# A minibinder against a Caudoviricetes DUF3310 protein

The starting design is a 65-residue minibinder with two helices, and it has no well-defined position on its target, a DUF3310 domain-containing protein from Caudoviricetes. All structures and binding outcomes here come from a structure prediction model, and none has been measured experimentally.

Target sequence: MTDHDAVNHPRHYTSHPSGVECLQITRLLSFDAGNAVKYVWRTDLKNGLEDLDKARFYLADHLREIGQYATMPTRAIVLLDLVARAEVELHGRGHYRPRFFRAMVLGDTAAAHLIVNTHLEEIQP

Starting binder: EVRRVRADPPPPFNLFFDPDDPIDRLYAKRLELYYVIDDDGERVYIYARSAEQAERFYRYWKRAQ

The two are predicted to dock like this:
Amino acid sequence: MTDHDAVNHPRHYTSHPSGVECLQITRLLSFDAGNAVKYVWRTDLKNGLEDLDKARFYLADHLREIGQYATMPTRAIVLLDLVARAEVELHGRGHYRPRFFRAMVLGDTAAAHLIVNTHLEEIQP
Amino acid sequence: EVRRVRADPPPPFNLFFDPDDPIDRLYAKRLELYYVIDDDGERVYIYARSAEQAERFYRYWKRAQ
Repeated sequence: MTDHDAVNHPRHYTSHPSGVECLQITRLLSFDAGNAVKYVWRTDLKNGLEDLDKARFYLADHLREIGQYATMPTRAIVLLDLVARAEVELHGRGHYRPRFFRAMVLGDTAAAHLIVNTHLEEIQP
Repeated sequence: EVRRVRADPPPPFNLFFDPDDPIDRLYAKRLELYYVIDDDGERVYIYARSAEQAERFYRYWKRAQ
């Protein structure tokens, strides 16, 4: 039996190869930036397009309401960098996922939005 | 069209809110609860930072239907 509630630590948020859990990052971020991270994070073979579209929505909302950059606390930067490095190992440097997480390390919401939107447009002609 | 909900417990239905998702539960503490009256006259409840954001969430949800 787990110590603290598998409902609060679901596998799709806690099993990333980096060892980082999604909540460790999202708790440090604003609502829009955090949800963008959440939806790219949980992209899988099922509902992946729907999740990426939601991530795009939150990134666009951030750009409209806040601006080109998101505030990134040092701890979020460190954790996102670990995630991005693991993503490069999994998918290669050119894949949209590691590129997205690297953009978020810099707090570059405009770059993150472009990366996600370009990928969605490539797979939804 | 969009109205802020006062400090009653959230209704069972909340657009873009999954009570089983710990990230959604965390963010709900930082947001306000709004409702939008849909085309059928029913209330659609939405956690958002502002009424404008709630309206954008509602429009996104309608297109995804």

Each variant is built on the best design so far and compared with it. Replacements are always in the binder.

## The binder's two helices

Gln53→Ile, in helix 2, is predicted to destabilize the complex. It exchanges an amide that can form hydrogen bonds for a branched hydrocarbon. Neither version of the binder is placed reliably, so contacts cannot explain the difference, and the starting design stays.

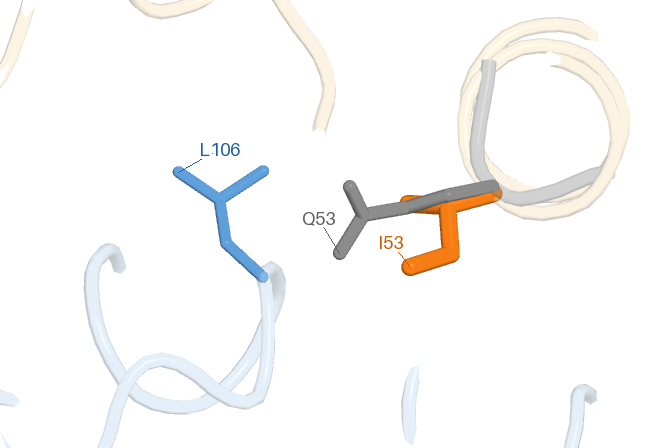
Gln53→Ile near target Leu106, with the old binder laid onto the new pose, the old side chain in gray, the new one in orange and the target in blue. The close-ups each come from a single predicted structure, whose polar contacts are dashed; the discussion ignores those that don't recur across predictions.

Ile23→Thr + Glu52→Asn is predicted to stabilize the complex. The binder now takes up a definite position. Thr23, in helix 1, hydrogen-bonds to target Thr26 and rests against both that residue and target Lys38. Threonine keeps isoleucine's branched shape while adding a hydroxyl, which plausibly suits this partly polar spot. Asn52, in helix 2, makes no lasting contact, but removing a negative charge could matter too, so the credit cannot be divided. Both replacements are carried forward.

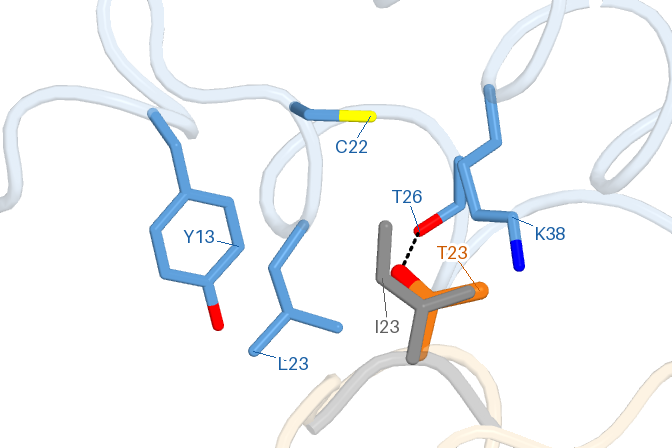
Ile23→Thr among target Tyr13, Cys22, Leu23, Thr26 and Lys38.

With Thr23→Phe + Tyr60→Arg, the prediction is a strongly destabilized complex. The binder no longer sits in a dependable position. Phenylalanine is much bulkier than threonine and has no hydroxyl to offer target Thr26. In helix 2, Tyr60 hydrogen-bonds to target Asp53 and lies against target Asp53 and Phe57. Arginine could in principle pair with the acid, but would not reproduce the ring's shape. Either change could be responsible, and neither is kept.

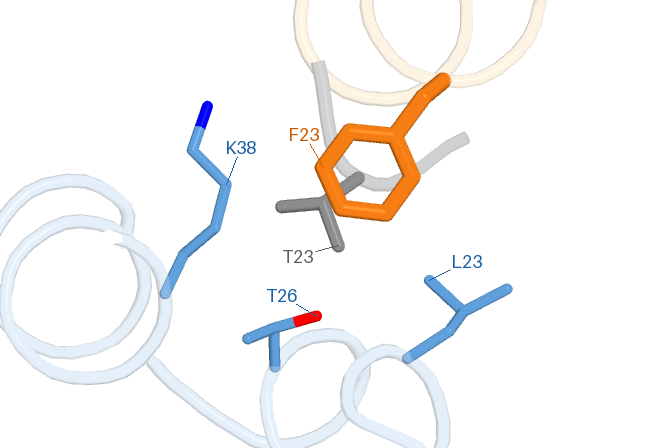
Thr23→Phe laid onto the earlier design's pose, beside target Leu23, Thr26 and Lys38.

## Around target Phe31

Pro22→Trp + Phe57→Tyr is predicted to destabilize the complex severely. Before the change, Pro22 touches target Leu23 from the start of helix 1, and binder Phe57, in helix 2, nestles among target Phe31, Phe57 and Tyr58. Afterwards the placement is uncertain. Tryptophan may be too large for the proline's spot, or the added hydroxyl may be awkward to bury among aromatic rings. The pair is dropped.

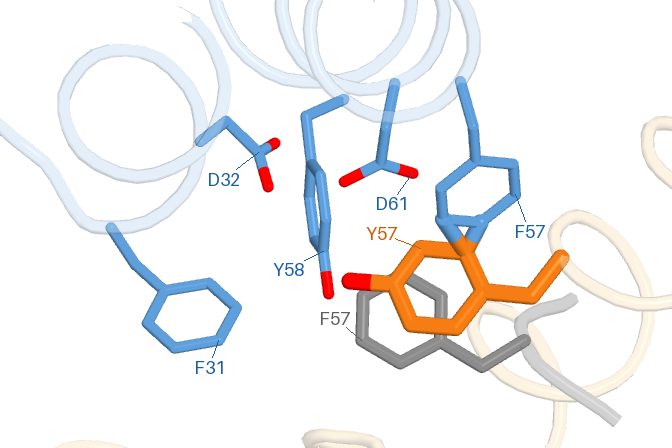
Binder Phe57→Tyr with target Phe31, Asp32, Phe57, Tyr58 and Asp61.

A large predicted destabilization follows Phe16→Ile + Tyr27→Gln. The binder's loop residue Phe16 leans on target Phe57 and Tyr58. Tyr27, in helix 1, covers target Thr26, Phe31, Gly34 and Asn35 and hydrogen-bonds to the Thr26 backbone. Without these rings the binder finds no clear position, perhaps because too much flat, nonpolar surface goes at once. The best design so far is unchanged.

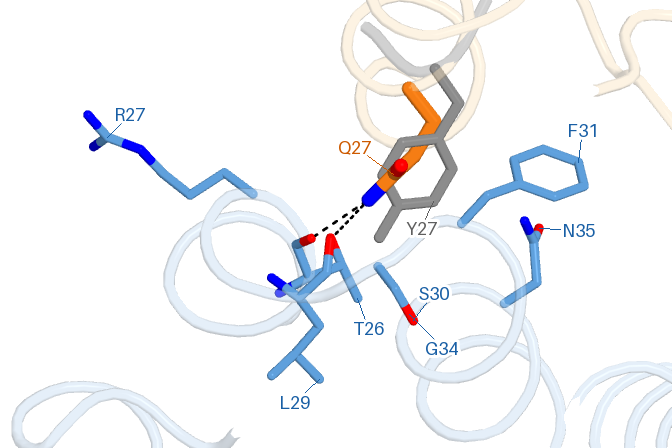
Tyr27→Gln facing target Thr26, Phe31, Gly34, Asn35 and their neighbours.

Tyr27→Phe + Phe57→Met is predicted to stabilize the complex, and it becomes the best design so far. Phe27 gives up the backbone hydrogen bond and lies over target Ser30, Phe31 and Gly34, where glycine's lack of a side chain leaves room for a ring. This suggests that the ring matters more than the hydroxyl. The flexible Met57 retains the contacts with target Phe31, Phe57 and Tyr58.

The interface also adjusts elsewhere. Binder Asp18 gains a hydrogen bond to target Tyr13, binder Arg49 forms salt bridges with target Asp32 and Asp61, and binder Phe16 draws away from target Phe57 and Tyr58. The gain cannot be assigned to either replacement alone.

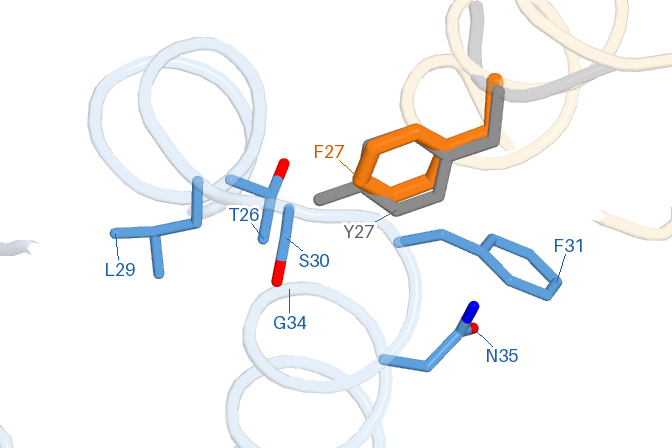
Tyr27→Phe beside target Thr26, Ser30, Phe31, Gly34 and Asn35.

## Polar contacts along the loops and helices

Asp18→Val + Arg49→Lys is predicted to make the complex much less stable, and is not retained. These loop replacements leave the binder's position unresolved. Valine cannot make aspartate's hydrogen bond to target Tyr13. Lysine keeps the positive charge, though with a different shape from the arginine that touches target Phe31 and pairs with target Asp32 and Asp61. This variant does not separate the two effects.

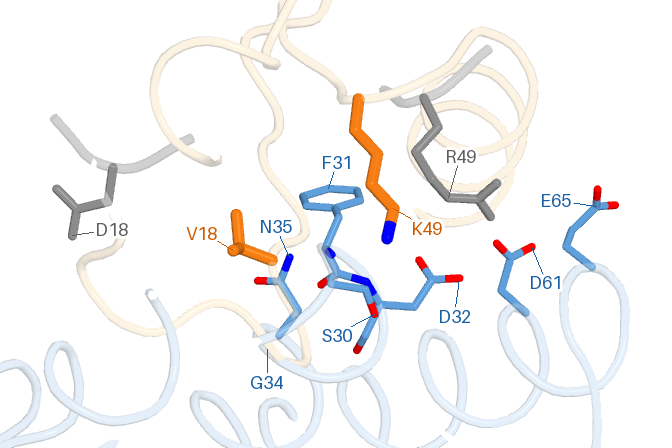
Arg49→Lys + Asp18→Val laid onto the earlier design's pose, with target residues including Phe31, Asp32, Asp61 and Glu65.

For Arg30→Gln, in helix 1, the model predicts a destabilized complex. Arginine hydrogen-bonds to the backbone of target Arg27 and Leu29, whereas glutamine has no persistent partner on the target. The shorter side chain probably cannot span the gap, and Arg30 stays.

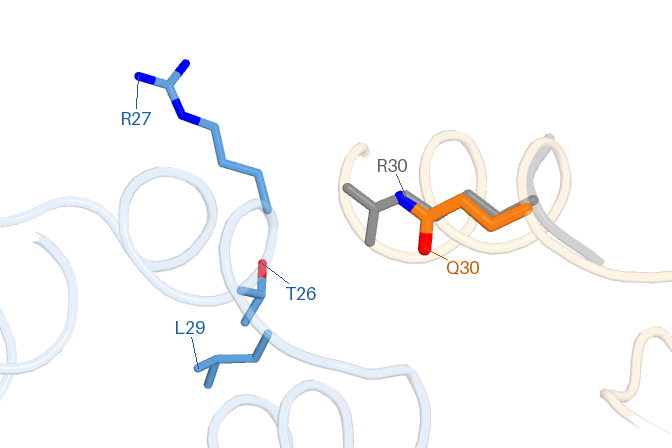
Arg30→Gln opposite target Thr26, Arg27 and Leu29.

Tyr60→Ile is predicted to destabilize the complex sharply. The tyrosine hydrogen-bonds to target Asp53 while lying along target Asp53, Lys54 and Phe57, and with isoleucine the binder cannot be placed with confidence. This single replacement shows that Tyr60 matters in its own right. The site seems to need a long, flat side chain with a polar tip, and neither isoleucine nor the earlier arginine supplies the aromatic ring. Tyr60 is retained.

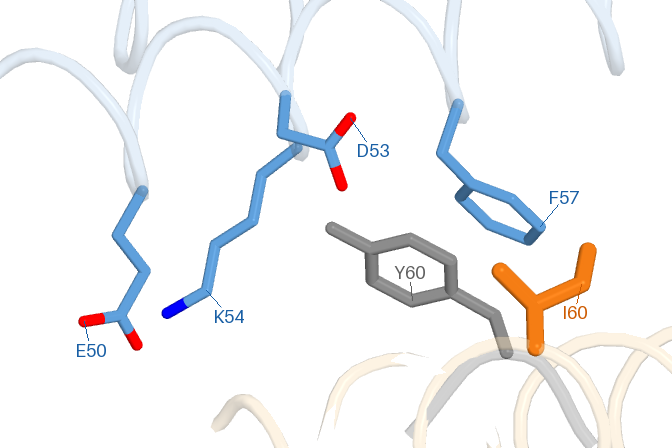
Tyr60→Ile laid onto the earlier design's pose, near target Glu50, Asp53, Lys54 and Phe57.

Asp21→Ala + Leu31→Lys brings a steep predicted loss of stability and is discarded. In the loops flanking helix 1, Asp21 touches target Tyr13 and forms a salt bridge with target Lys38, while Leu31 rests on target Phe31. Alanine removes the charge pair, and lysine brings a charge to a nonpolar contact. Either could explain why the binder loses its defined position.

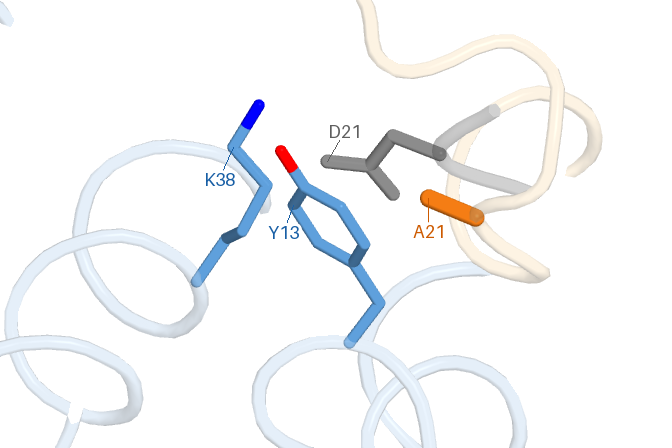
Asp21→Ala laid onto the earlier design's pose, beside target Tyr13 and Lys38.

Asp20→Asn + Asp21→Asn is predicted to destabilize the complex greatly. The amides preserve size and shape but remove the negative charges, and no reliable placement remains. Since Asp20 only grazes target His9 and Tyr13, the salt bridge from Asp21 to target Lys38 is the likelier loss, although position 21 is not changed alone. Both aspartates stay.

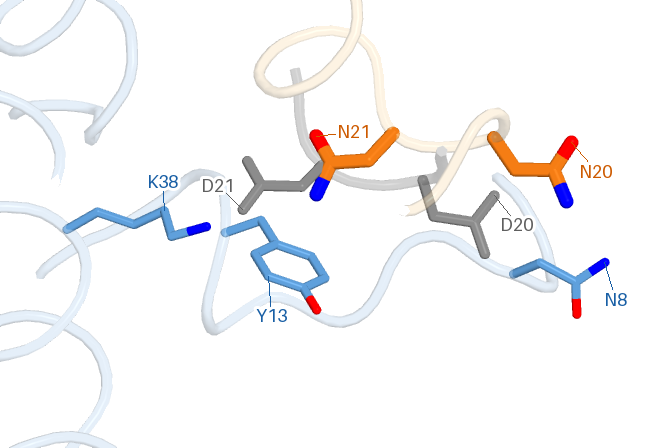
Asp20→Asn + Asp21→Asn laid onto the earlier design's pose, with target Asn8, Tyr13 and Lys38.

With Phe27→Ile + Tyr60→Ile, the complex is predicted to be far less stable. One ring is taken from target Ser30, Phe31 and Gly34, the other from target Asp53, Lys54 and Phe57, and the binder fails to settle. Tyr60→Ile already does comparable damage alone, so we learn little about isoleucine at position 27. Neither replacement goes forward.

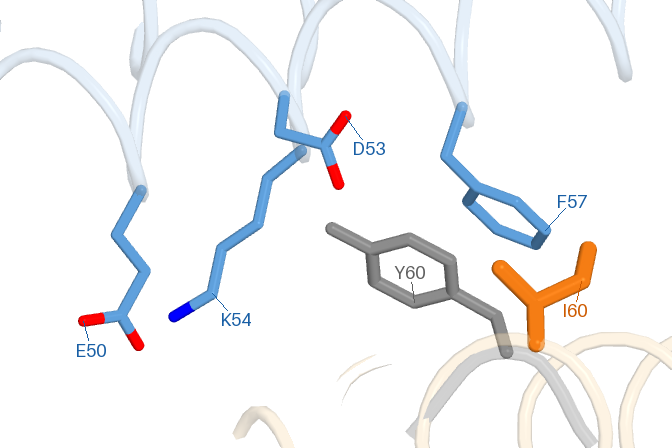
Tyr60→Ile from the paired variant, laid onto the earlier design's pose beside target Glu50, Asp53, Lys54 and Phe57.

## The target's acidic residues

Arg49→Glu is predicted to stabilize the complex and is carried forward. Glutamate still touches target Phe31, but the salt bridges to target Asp32 and Asp61 disappear, and its negative charge now lies close to that of Asp32. These contacts do not explain the gain. They do show that the salt bridges are dispensable, which casts suspicion on Asp18→Val in the earlier pairing with Arg49→Lys.

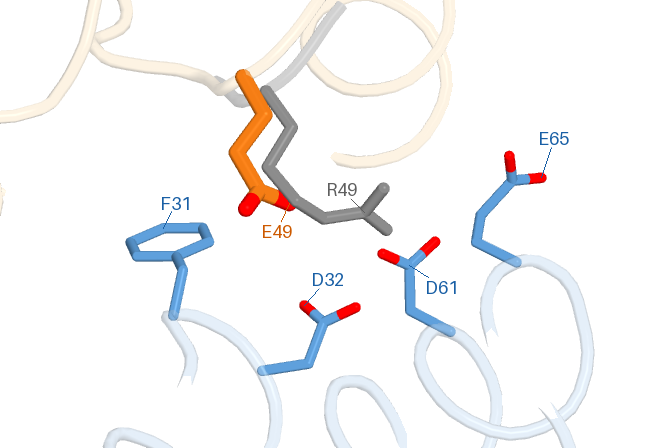
Arg49→Glu next to target Phe31, Asp32, Asp61 and Glu65.

Lys62→Arg + Ala64→Arg, at the end of helix 2, leaves predicted stability essentially unchanged. Position 62 has no sustained target contact with either side chain. Binder Arg64 reaches target Asp53 to make a salt bridge where alanine makes no steady contact, but a charge pair at a helix end may barely repay the cost of shedding water and ordering a long side chain. The pair is not adopted.

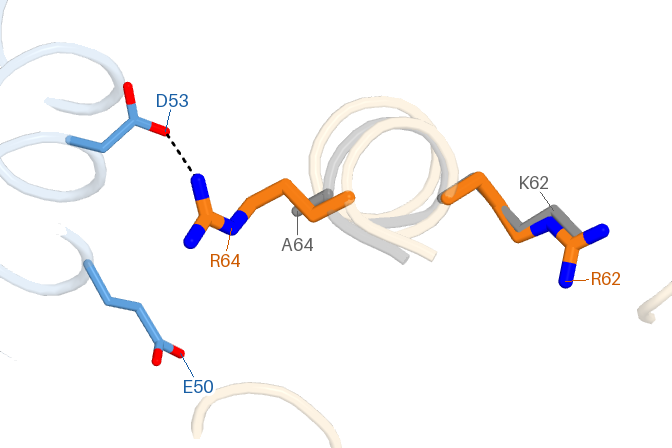
Lys62→Arg + Ala64→Arg with target Glu50 and Asp53.

## The loop before helix 1

Phe16→Trp + Leu26→Phe is predicted to stabilize the complex, and both replacements join the best design so far. Where Phe16 only brushes target Tyr58, Trp16 lies against target Lys54, Phe57 and Tyr58, so the larger ring appears to close a gap. Phe26, in helix 1, meets the same target residues as leucine, Leu23 and Arg27. Tryptophan makes the more visible difference, but this variant does not isolate it.

Elsewhere, binder Asp21 gains a salt bridge to target Arg42, and binder Arg56 settles against target Phe57. Binder Tyr60 shifts its backbone partner from target Lys54 to Asp53. Binder Arg30 loses its hydrogen bonds to the target backbone, which are evidently not essential in this arrangement.

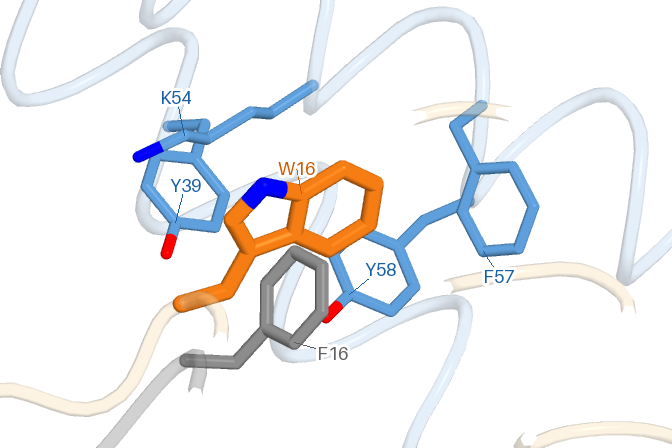
Phe16→Trp among target Tyr39, Lys54, Phe57 and Tyr58.

The prediction for Asp18→Ile is a heavily destabilized complex. Isoleucine cannot hydrogen-bond to target Tyr13 as the aspartate does, and the binder's position becomes uncertain, as it does in the variant containing Val18. A branched, nonpolar side chain here probably costs that bond and may also reshape the loop. Asp18 is kept.

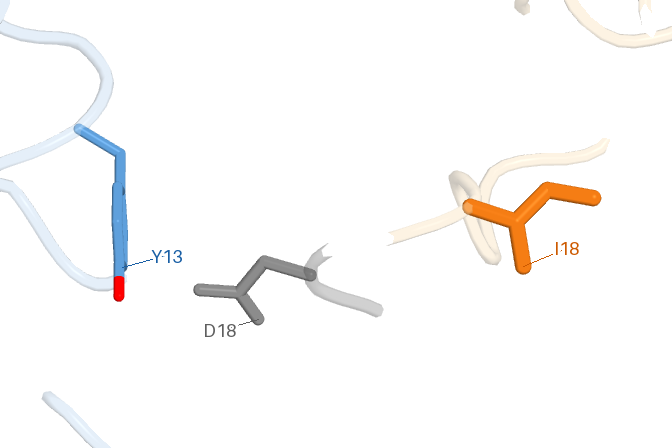
Asp18→Ile laid onto the earlier design's pose, beside target Tyr13.

Trp16→Thr + Glu49→Asp is predicted to destabilize the complex by a wide margin, and is set aside. The binder still has a defined position, but Thr16 only skims target Tyr58, giving up tryptophan's contacts with target Lys54 and Phe57, and Asp49 scarcely reaches target Phe31. Binder Tyr60 gains contact with target Lys54 but loses a hydrogen bond to target Arg56. Both new side chains look too short, though their shares of the loss are unknown.

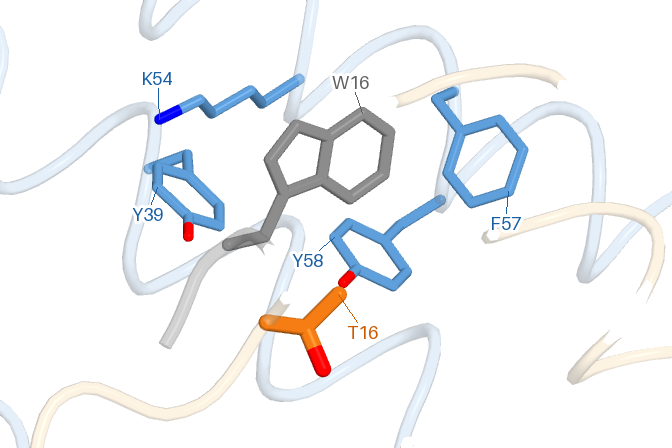
Trp16→Thr with target Tyr39, Lys54, Phe57 and Tyr58.

## The interface as a whole

The best design overall carries Phe16→Trp + Ile23→Thr + Leu26→Phe + Tyr27→Phe + Arg49→Glu + Glu52→Asn + Phe57→Met. It is predicted to form a far more stable complex than the starting design, with a confidently modelled interface.

Final binder: EVRRVRADPPPPFNLWFDPDDPTDRFFAKRLELYYVIDDDGERVYIYAESANQAERMYRYWKRAQ

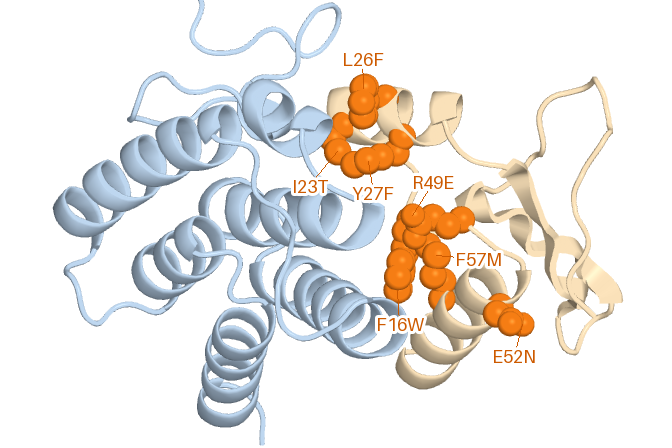
The whole final complex, with the target in pale blue, the binder in pale orange and the side chains that differ from the start as orange spheres.

The predictions favor a binder that covers the target's aromatic patch, Phe31, Phe57 and Tyr58, with sizeable, mostly nonpolar side chains. Here these are binder Trp16, Phe27, Leu31, Met57 and Tyr60, whose hydroxyl also reaches target Asp53. Binder Pro22 and Phe26 extend the packing to target Leu23.

Around that core, the predictions favor small polar and acidic side chains: binder Asp18 for target Tyr13, Thr23 for target Thr26, and Asp21 for target Lys38 and Arg42, with binder Asp24 also pairing with Lys38. On helix 2, binder Gln53 hydrogen-bonds to target Asp32 and Asp61, and binder Arg56 pairs with target Asp61 and Glu65. Binder Asp24 and Arg56 are never varied, so their importance rests on modelled contacts alone. At binder position 49, glutamate is preferred to arginine despite the acids nearby.

The clearest changes to avoid are isoleucine at binder position 18 or 60, with smaller predicted penalties for Gln53→Ile and Arg30→Gln. Paired variants also argue, less directly, against neutralizing Asp21, enlarging Thr23 or removing the rings at positions 16 and 27. On this target, the predictions favor preserving aromatic packing and the acidic loop over adding salt bridges for their own sake.